The binder covers a face of a helix-turn-helix transcriptional regulator from Actinomycetota that is made up of strands, the loops beside them and part of a helix. The surface is rich in charged side chains, with a few nonpolar ones among them. The binder is a nanobody of 113 residues, numbered sequentially along its chain rather than by an antibody scheme. All structures and binding effects described here are computed, and none has been measured.

Target sequence: MARDSSGKQLDLLLLSALSAEPAHGYAVIEELRRRSEGFFDLPESTVYPALHRLEQSKLVDSEWAEVGGRKRRIYRLTDEGRSALRERRREWTRLRRGIGAAIGEAG

Starting nanobody: QVQLVESGGGLVQPGRSLRLSCAASGYTISGRYMAWYRQAPGKQRELVASILGRGNTSYADSVKGRFTISRDNGKNTVYLQMNSLKPEDTAVYYCNVELRSYWGQGTQVTVSS

In silico complex, binder last:
């Protein structure tokens, strides 16, 4: 419980980045940067340990694969990872609405 | 030269089944990542199903429980069994290898009453 909030947000970002399609780790970093127009410019030292934790939790699979003639580690959501993403999106939506209400955000 | 040829698409009524095939040549599918994507009119291409080289499968939420990806190494062919088809499954289906590097021409699936 002590590490829920920051780890949950990073997990949500990584699961979301992999939800569209599998990717190697560098591509995940680039996708988050692109989608957020630079707001998330996460270092490898943050992203790879989190991918490792997600794989240990069975939310992500990985394997070595050939991509463009080079071997790269690809990451993919498992079915359990897709379920976790759905749950974390619902939690985020509730939090966003609650914060918005509390600070008087009109929209 | 890697060539992927999809087949098995067609027009079917809701609730029916289709089996798509992706025959590979110039590329051995055994032990390798393979995926099926689809693209409906006016929508972005989306991942439907994938199978890792070691055999683990994963499915989009919209198709889980209805679609099954598999491979036949002897025929160098990947399949997508599509059961309980819905109008929302209408799309061109593409086979993909090497993480979006190689694509087939696509096969049209239309689910309409």
């Amino acid at each position: 419980m002590a590490r829920d909030s920051s780890g949950k947000q990073l997990d949500l970002l990584l699961l979301s980045a992999l939800s569209a399609e599998p990717a190697h780790g560098y591509a995940v970093i680039e996708e988050l940067r692109r989608r957020s127009e630079g707001f998330f410019d996460l270092p490898e030292s943050t992203v790879y340990p989190a991918l490792h934790r997600l794989e240990q939790s069975k939310l992500v699979d990985s394997e070595w694969a050939e991509v463009g003639g080079r071997k790269r580690r690809i990451y993919r959501l498992t079915d359990e990872g897709r379920s976790a993403l759905r749950e974390r999106r619902r939690e985020w939506t509730r939090l966003r609405r609650g914060i918005g209400a509390a600070i008087g955000e009109a929209g | 030269q890697v060539q992927l040829v999809e087949s098995g698409g067609g027009l079917v009524q809701p609730g029916r089944s289709l089996r798509l095939s992706c025959a590979a040549s110039g590329y051995t599918i055994s032990g390798r990542y393979m995926a099926w994507y689809r693209q409906a009119p006016g929508k972005q291409r989306e991942l439907v199903a994938s199978i890792l080289g070691r055999g683990n499968t994963s499915y989009a939420d919209s198709v889980k429980g209805r679609f099954t990806i598999s491979r036949d190494n002897g025929k160098n062919t990947v399949y997508l069994q599509m059961n309980s088809l819905k109008p929302e499954d209408t799309a061109v289906y593409y086979c993909n290898v090497e993480l979006r590097s190689y694509w087939g021409q696509g096969t049209q699936v239309t689910v309409s009453s």

In the starting model, the nanobody's CDR2 lies along the target's strand residues Asp61, Glu63 and Arg76 and reaches the helix at Arg82. CDR3 meets the target loops around Pro22 and Gly68. This starting design is the current lead, and each new design is made from, and compared with, the lead of the moment.

## Design 1: L52I

With L52I in CDR2, predicted affinity is lower. The binder's Leu52 rests against the target's Asp61, Glu63 and Arg76, whereas isoleucine touches Ile74 instead, and the nanobody adopts a different pose. Isoleucine has the same size but branches closer to the backbone, so shape probably matters here as well as hydrophobicity.

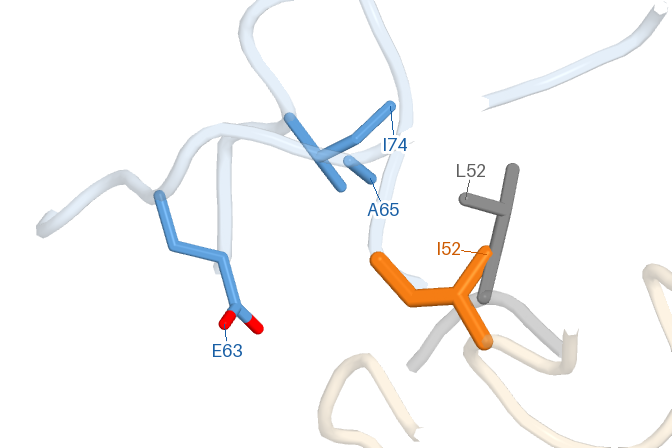
L52I near target Glu63, Ala65 and Ile74, with the old binder laid onto the new pose; in the close-ups, the old side chain is gray, the new one orange and target residues blue. Dashes in these pictures mark polar contacts in a single prediction; only those that persist from model to model count as bonds in the text.

## Design 2: L52R and E98Y

Pairing L52R in CDR2 with E98Y in CDR3 gives a much poorer predicted binder. No reliable pose emerges, so the new contacts are unknown. The pair puts a charge in place of Leu52 and a bulky ring in place of Glu98, which lies against the target's Glu66 and Val67 and hydrogen-bonds to the Gly68 backbone. Either change could be responsible.

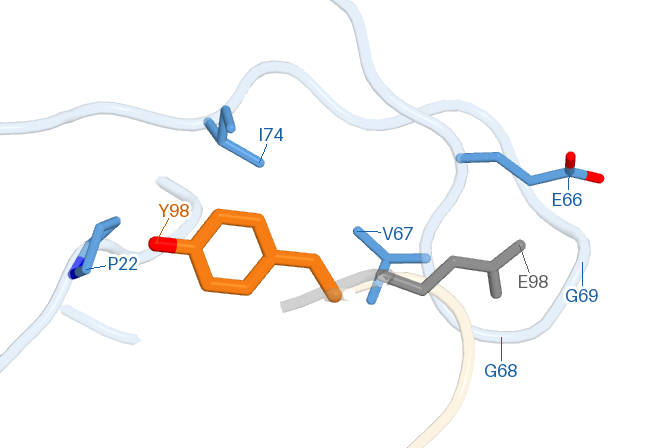
E98Y laid onto the earlier design's pose, with target Pro22, Glu66, Val67, Gly68, Gly69 and Ile74.

## Design 3: E98Q

E98Q leaves predicted affinity about the same. The binder's Glu98 sits close to the like charge of target Glu66, and glutamine turns that encounter into a hydrogen bond. It keeps the bond to the Gly68 backbone and adds one to Gly69, but loses contact with Val67. The binder's Ser101 also bonds to Gly68. The neater chemistry brings no net gain, suggesting that the repulsion costs little, and the lead keeps Glu98.

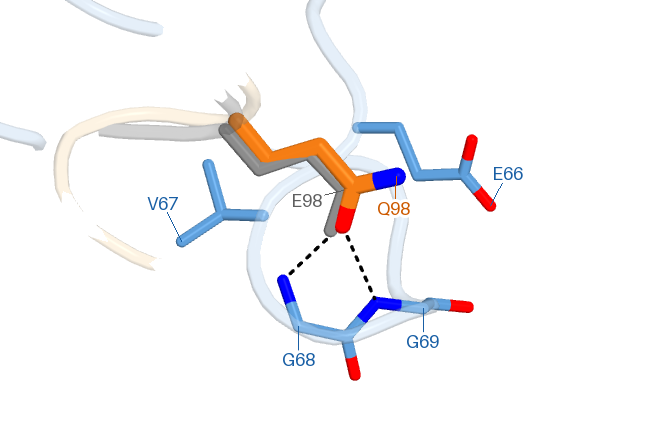
E98Q beside target Glu66, Val67, Gly68 and Gly69.

## Design 4: R100G

The CDR3 mutation R100G lowers predicted affinity. The binder's Arg100 lies along target Glu21, forms a salt bridge with it and hydrogen-bonds to the Pro22 backbone. Glycine has no side chain for any of these roles and may also loosen the loop, which could explain why the model cannot place this design with confidence.

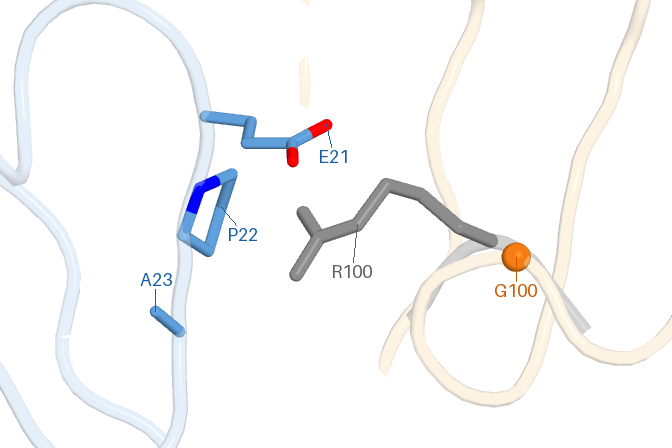
R100G with target Glu21, Pro22 and Ala23.

## Design 5: E98P

Predicted affinity is far lower with E98P, and the binding mode becomes uncertain. Proline cannot reproduce the hydrogen bond from Glu98 to the target's Gly68 backbone, and its ring restricts the shape of CDR3. Since glutamine is tolerated, lost reach or a distorted loop is a likelier cause than lost charge.

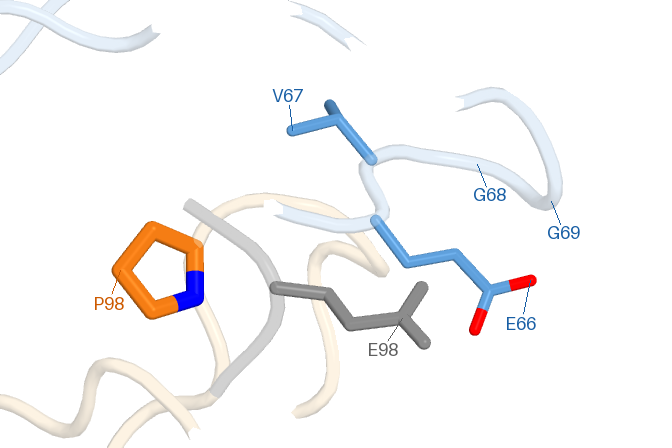
E98P laid onto the earlier design's pose, with target Glu66, Val67, Gly68 and Gly69.

## Design 6: G53V

G53V in CDR2 makes a much poorer predicted binder. The binder's Gly53 hydrogen-bonds through its backbone to target Glu63, while the valine design has no dependable pose. A branched side chain may crowd this close approach or disfavor a backbone conformation that glycine adopts easily.

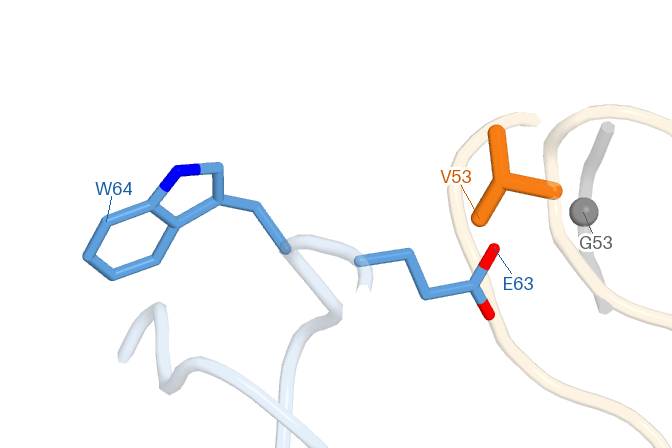
G53V next to target Glu63 and Trp64.

## Design 7: N56S

With N56S in CDR2, predicted affinity is higher. The binder's Asn56 hydrogen-bonds to target Asp61 and, through its backbone, to Arg76. Serine keeps both interactions and adds a side-chain bond to Arg76. A small hydroxyl can both donate and accept hydrogen bonds, which seems to suit a spot between an acid and a base. This design becomes the current lead.

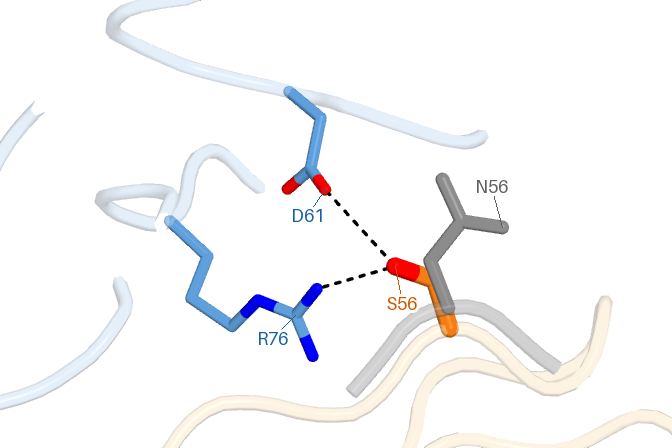
N56S with target Asp61 and Arg76.

## Design 8: S50R and L99G

Together, S50R in CDR2 and L99G in CDR3 lower predicted affinity sharply, leaving no trustworthy pose. Ser50 hydrogen-bonds to target Arg76, so an arginine there would bring like charges together. Leu99 covers the target's Pro22, Ala23, Val67 and Ile74, a nonpolar patch that glycine would leave bare. Both are plausible costs, and this design cannot separate them.

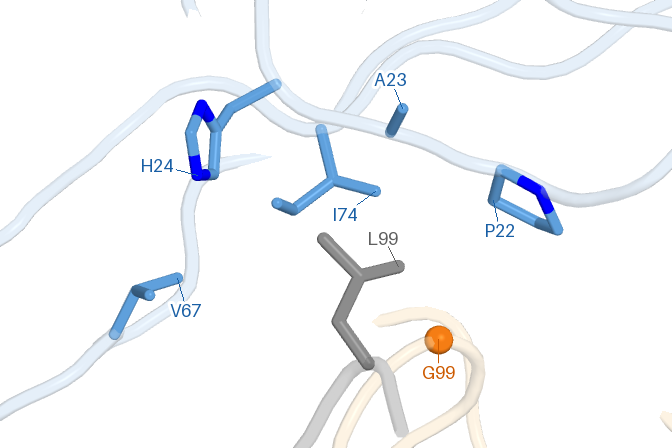
L99G with target Pro22, Ala23, His24, Val67 and Ile74.

## Design 9: S58D

The CDR2 mutation S58D yields a far poorer predicted binder, with no well-defined placement on the target. Ser58 sits against target Arg76 and hydrogen-bonds to the Leu77 backbone. An acid might seem a natural partner for the arginine, but aspartate lacks serine's hydrogen-bond donor and would lie near target Asp79. Either feature could outweigh the attraction.

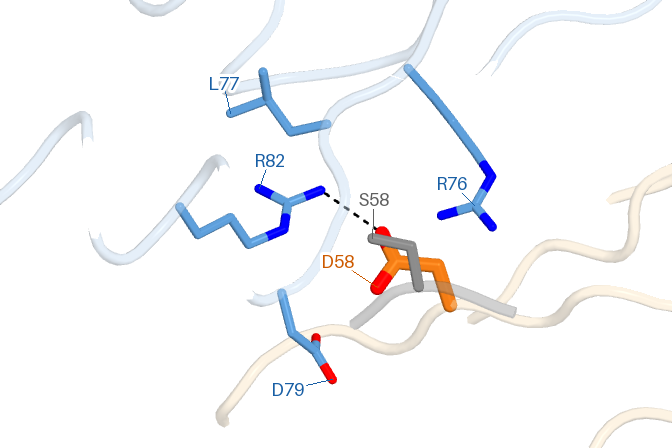
S58D among target Arg76, Leu77, Asp79 and Arg82.

## Design 10: S56E and S58D

Predicted affinity is far below the current lead's when S56E accompanies S58D, and the pose is unresolved. Glutamate would replace Ser56's hydrogen bond to target Asp61 with a meeting of like charges, while Ser58's hydroxyl is lost from beside the Leu77 backbone. S58D causes a large drop alone, so the effect of S56E remains unclear.

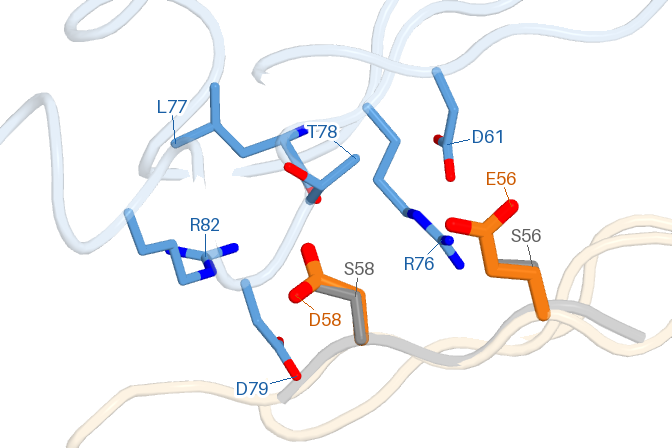
S58D and S56E laid onto the earlier design's pose, with target Asp61, Arg76, Leu77, Thr78, Asp79 and Arg82.

## Design 11: S56L

S56L makes predicted affinity much lower, and the model finds no convincing complex. Leucine cannot make the side-chain hydrogen bonds that link Ser56 to the target's Asp61 and Arg76. Taken with the asparagine and serine results, this suggests that the position needs a compact polar group.

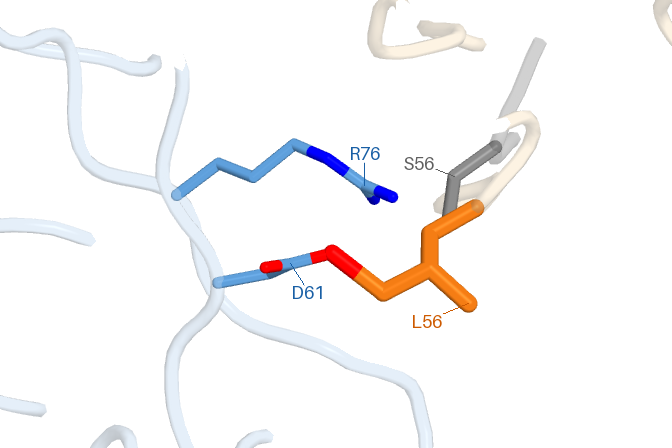
L56 in place of serine (S56L), with target Asp61 and Arg76.

## Design 12: Y59F

Y59F in CDR2 produces essentially no change in predicted affinity. Tyr59 reaches target Arg82 through its backbone, and phenylalanine keeps that hydrogen bond while adding a backbone bond to Asp79. The tyrosine hydroxyl appears dispensable, and the current lead is unchanged.

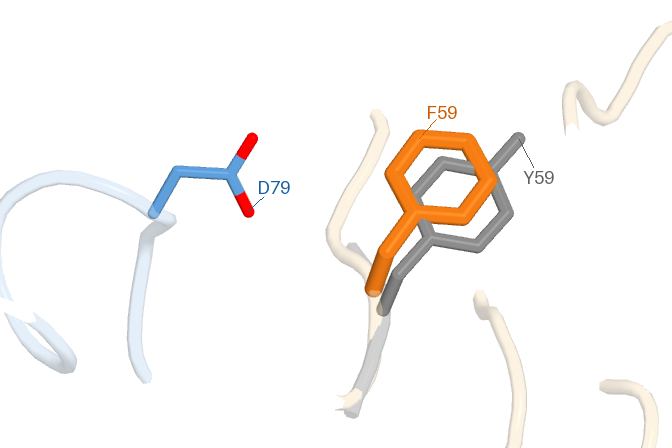
Y59F near target Asp79.

## Design 13: Y59R and S101E

Combining Y59R with S101E in CDR3 gives a better predicted binder. Arg59 keeps the backbone bond to target Arg82 and engages Asp79 through both a backbone bond and a salt bridge, while the binder's Lys64 no longer rests against Asp79. Ser101 only grazes target Val67, whereas the longer Glu101 lies against Gly68. Complementary charge and added loop contact could both help, and neither mutation is tested alone. Both carry forward into the current lead.

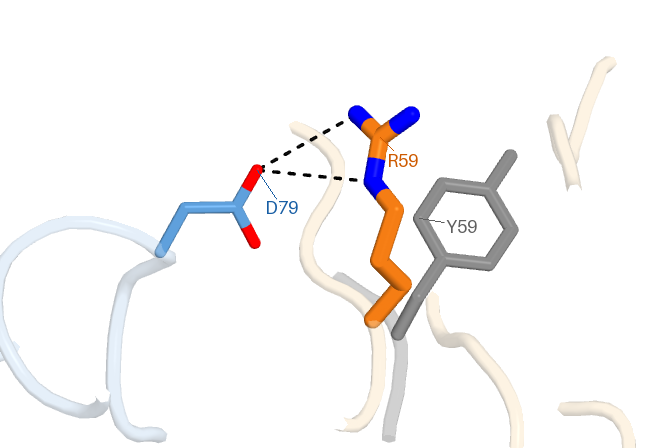
Y59R near target Asp79.

## Design 14: L52F

On this lead, L52F brings much lower predicted affinity. Leu52 fits against the target's Asp61, Glu63 and Arg76, but the phenylalanine design cannot be positioned reliably. A rigid ring may be harder to accommodate in this version of the interface, though there are no new contacts to confirm that.

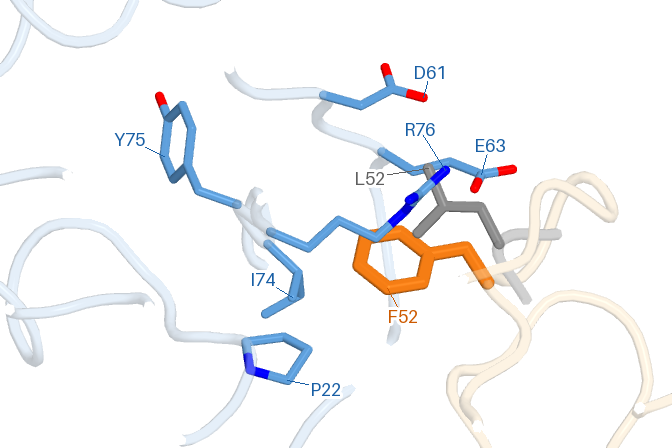
L52F with target Pro22, Asp61, Glu63, Ile74, Tyr75 and Arg76.

## Design 15: S50D

Predicted affinity is higher with S50D. Ser50's hydrogen bonds to target Arg76 give way to a salt bridge, and the binder's Ser58 gains a hydrogen bond to the same arginine. Some packing is lost, between the binder's Tyr37, Leu47 and Leu99 and the target's Glu21, Pro22 and Ile74, respectively. The charge pairing apparently more than compensates, and this design becomes the current lead.

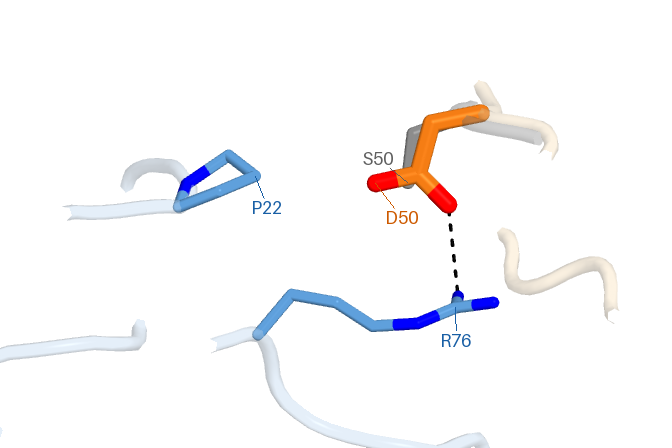
S50D with target Pro22 and Arg76.

## Design 16: D50S and E98N

The reversion D50S together with E98N makes a far poorer predicted binder. Position 50 trades its salt bridge to target Arg76 for hydrogen bonds, and Ser58 loses its bonds to Arg76 and Asp79. Asn98 bonds to the target's Glu66 backbone but gives up Glu98's contacts with Val67 and Gly68. Some packing returns at the binder's Tyr37 and Leu99. The reversion undoes a known predicted gain, and the size of the drop hints that asparagine is also too short for its site.

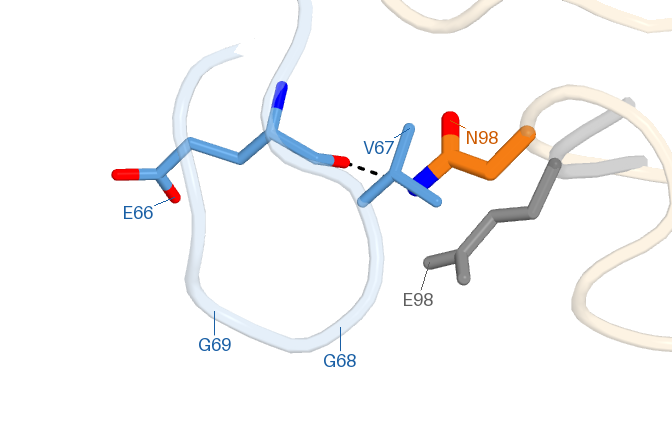
E98N beside target Glu66, Val67, Gly68 and Gly69.

## Design 17: L52R

L52R alone lowers predicted affinity greatly. Arg52 stays against the target's Glu63 and Arg76 and forms a salt bridge with Asp61, but it brings positive charge close to Arg76. The binder's Arg54 loses both its own bridge to Asp61 and its bond to the Ser62 backbone. The new arginine seems to take over an existing partner while adding repulsion.

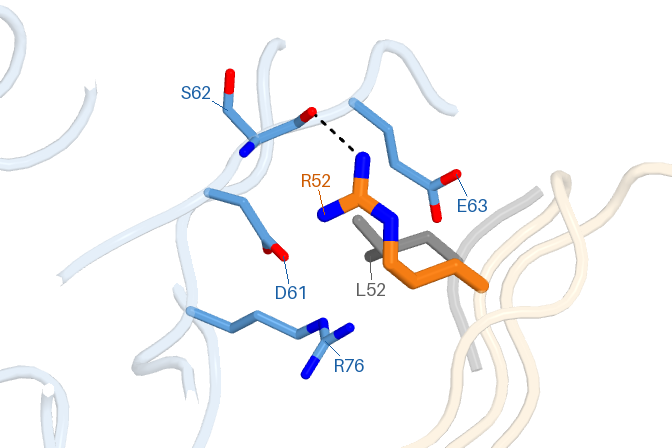
L52R with target Asp61, Ser62, Glu63 and Arg76.

## Design 18: L52F and T57D

With L52F and T57D, both in CDR2, predicted affinity is about level with the current lead's. Phe52 keeps leucine's target contacts and adds Ser62, while Asp57, like threonine, only brushes Arg76. The binder's Leu47 and Leu99 gain packing, but Ser58 loses its hydrogen bonds to target Arg76, Leu77 and Asp79. The ring is tolerated here, unlike in design 14. Asp50 and Asp57 are both new since then, so neither can be singled out as the reason. The lead stays as it is.

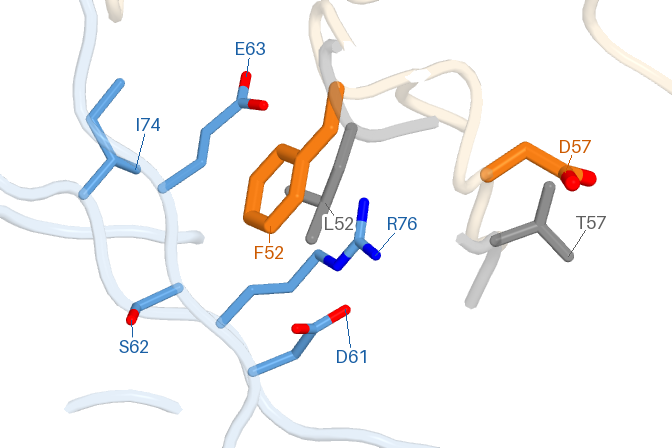
L52F and T57D with target Asp61, Ser62, Glu63, Ile74 and Arg76.

## What the target favors

The best design overall is design 15, which carries S50D, N56S, Y59R and S101E. It is a far better predicted binder than the starting nanobody, and its modelled interface is moderately confident.

Final sequence: QVQLVESGGGLVQPGRSLRLSCAASGYTISGRYMAWYRQAPGKQRELVADILGRGSTSRADSVKGRFTISRDNGKNTVYLQMNSLKPEDTAVYYCNVELREYWGQGTQVTVSS

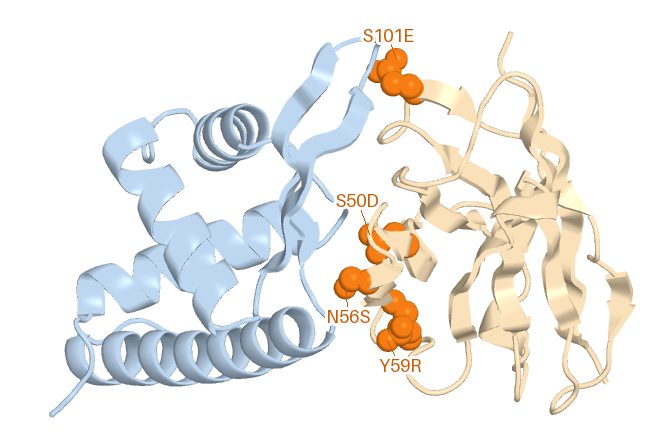
The final complex, with the target pale blue, the binder pale orange and the side chains that differ from the start as orange spheres.

The predictions favor a CDR2 organized around target Arg76, with aspartate at binder position 50 for a salt bridge and small hydroxyls at 56 and 58 for hydrogen bonds. Along the target's Asp61 to Glu63, they favor Gly53 and an undisturbed Arg54. Leucine is the most dependable choice at 52, where phenylalanine is at best neutral. At the helix, the binder's Arg59 pairs with target Asp79 and its framework Asp61 with target Arg86, although the predicted gain from Arg59 is inseparable from that of Glu101.

In CDR3, the models favor a long polar residue at 98, either glutamate or glutamine, and Arg100 opposite target Glu21. Leu99 supplies nonpolar contact with Pro22 and Val67, though its contribution is not isolated.

The predictions argue against isoleucine or arginine at 52, valine at 53, leucine at 56, aspartate at 58, proline at 98 and glycine at 100. Because acids and bases sit side by side on this target, a new charge has to suit all of its neighbors: near the same Arg76, aspartate raises predicted affinity at position 50 and sharply lowers it at 58.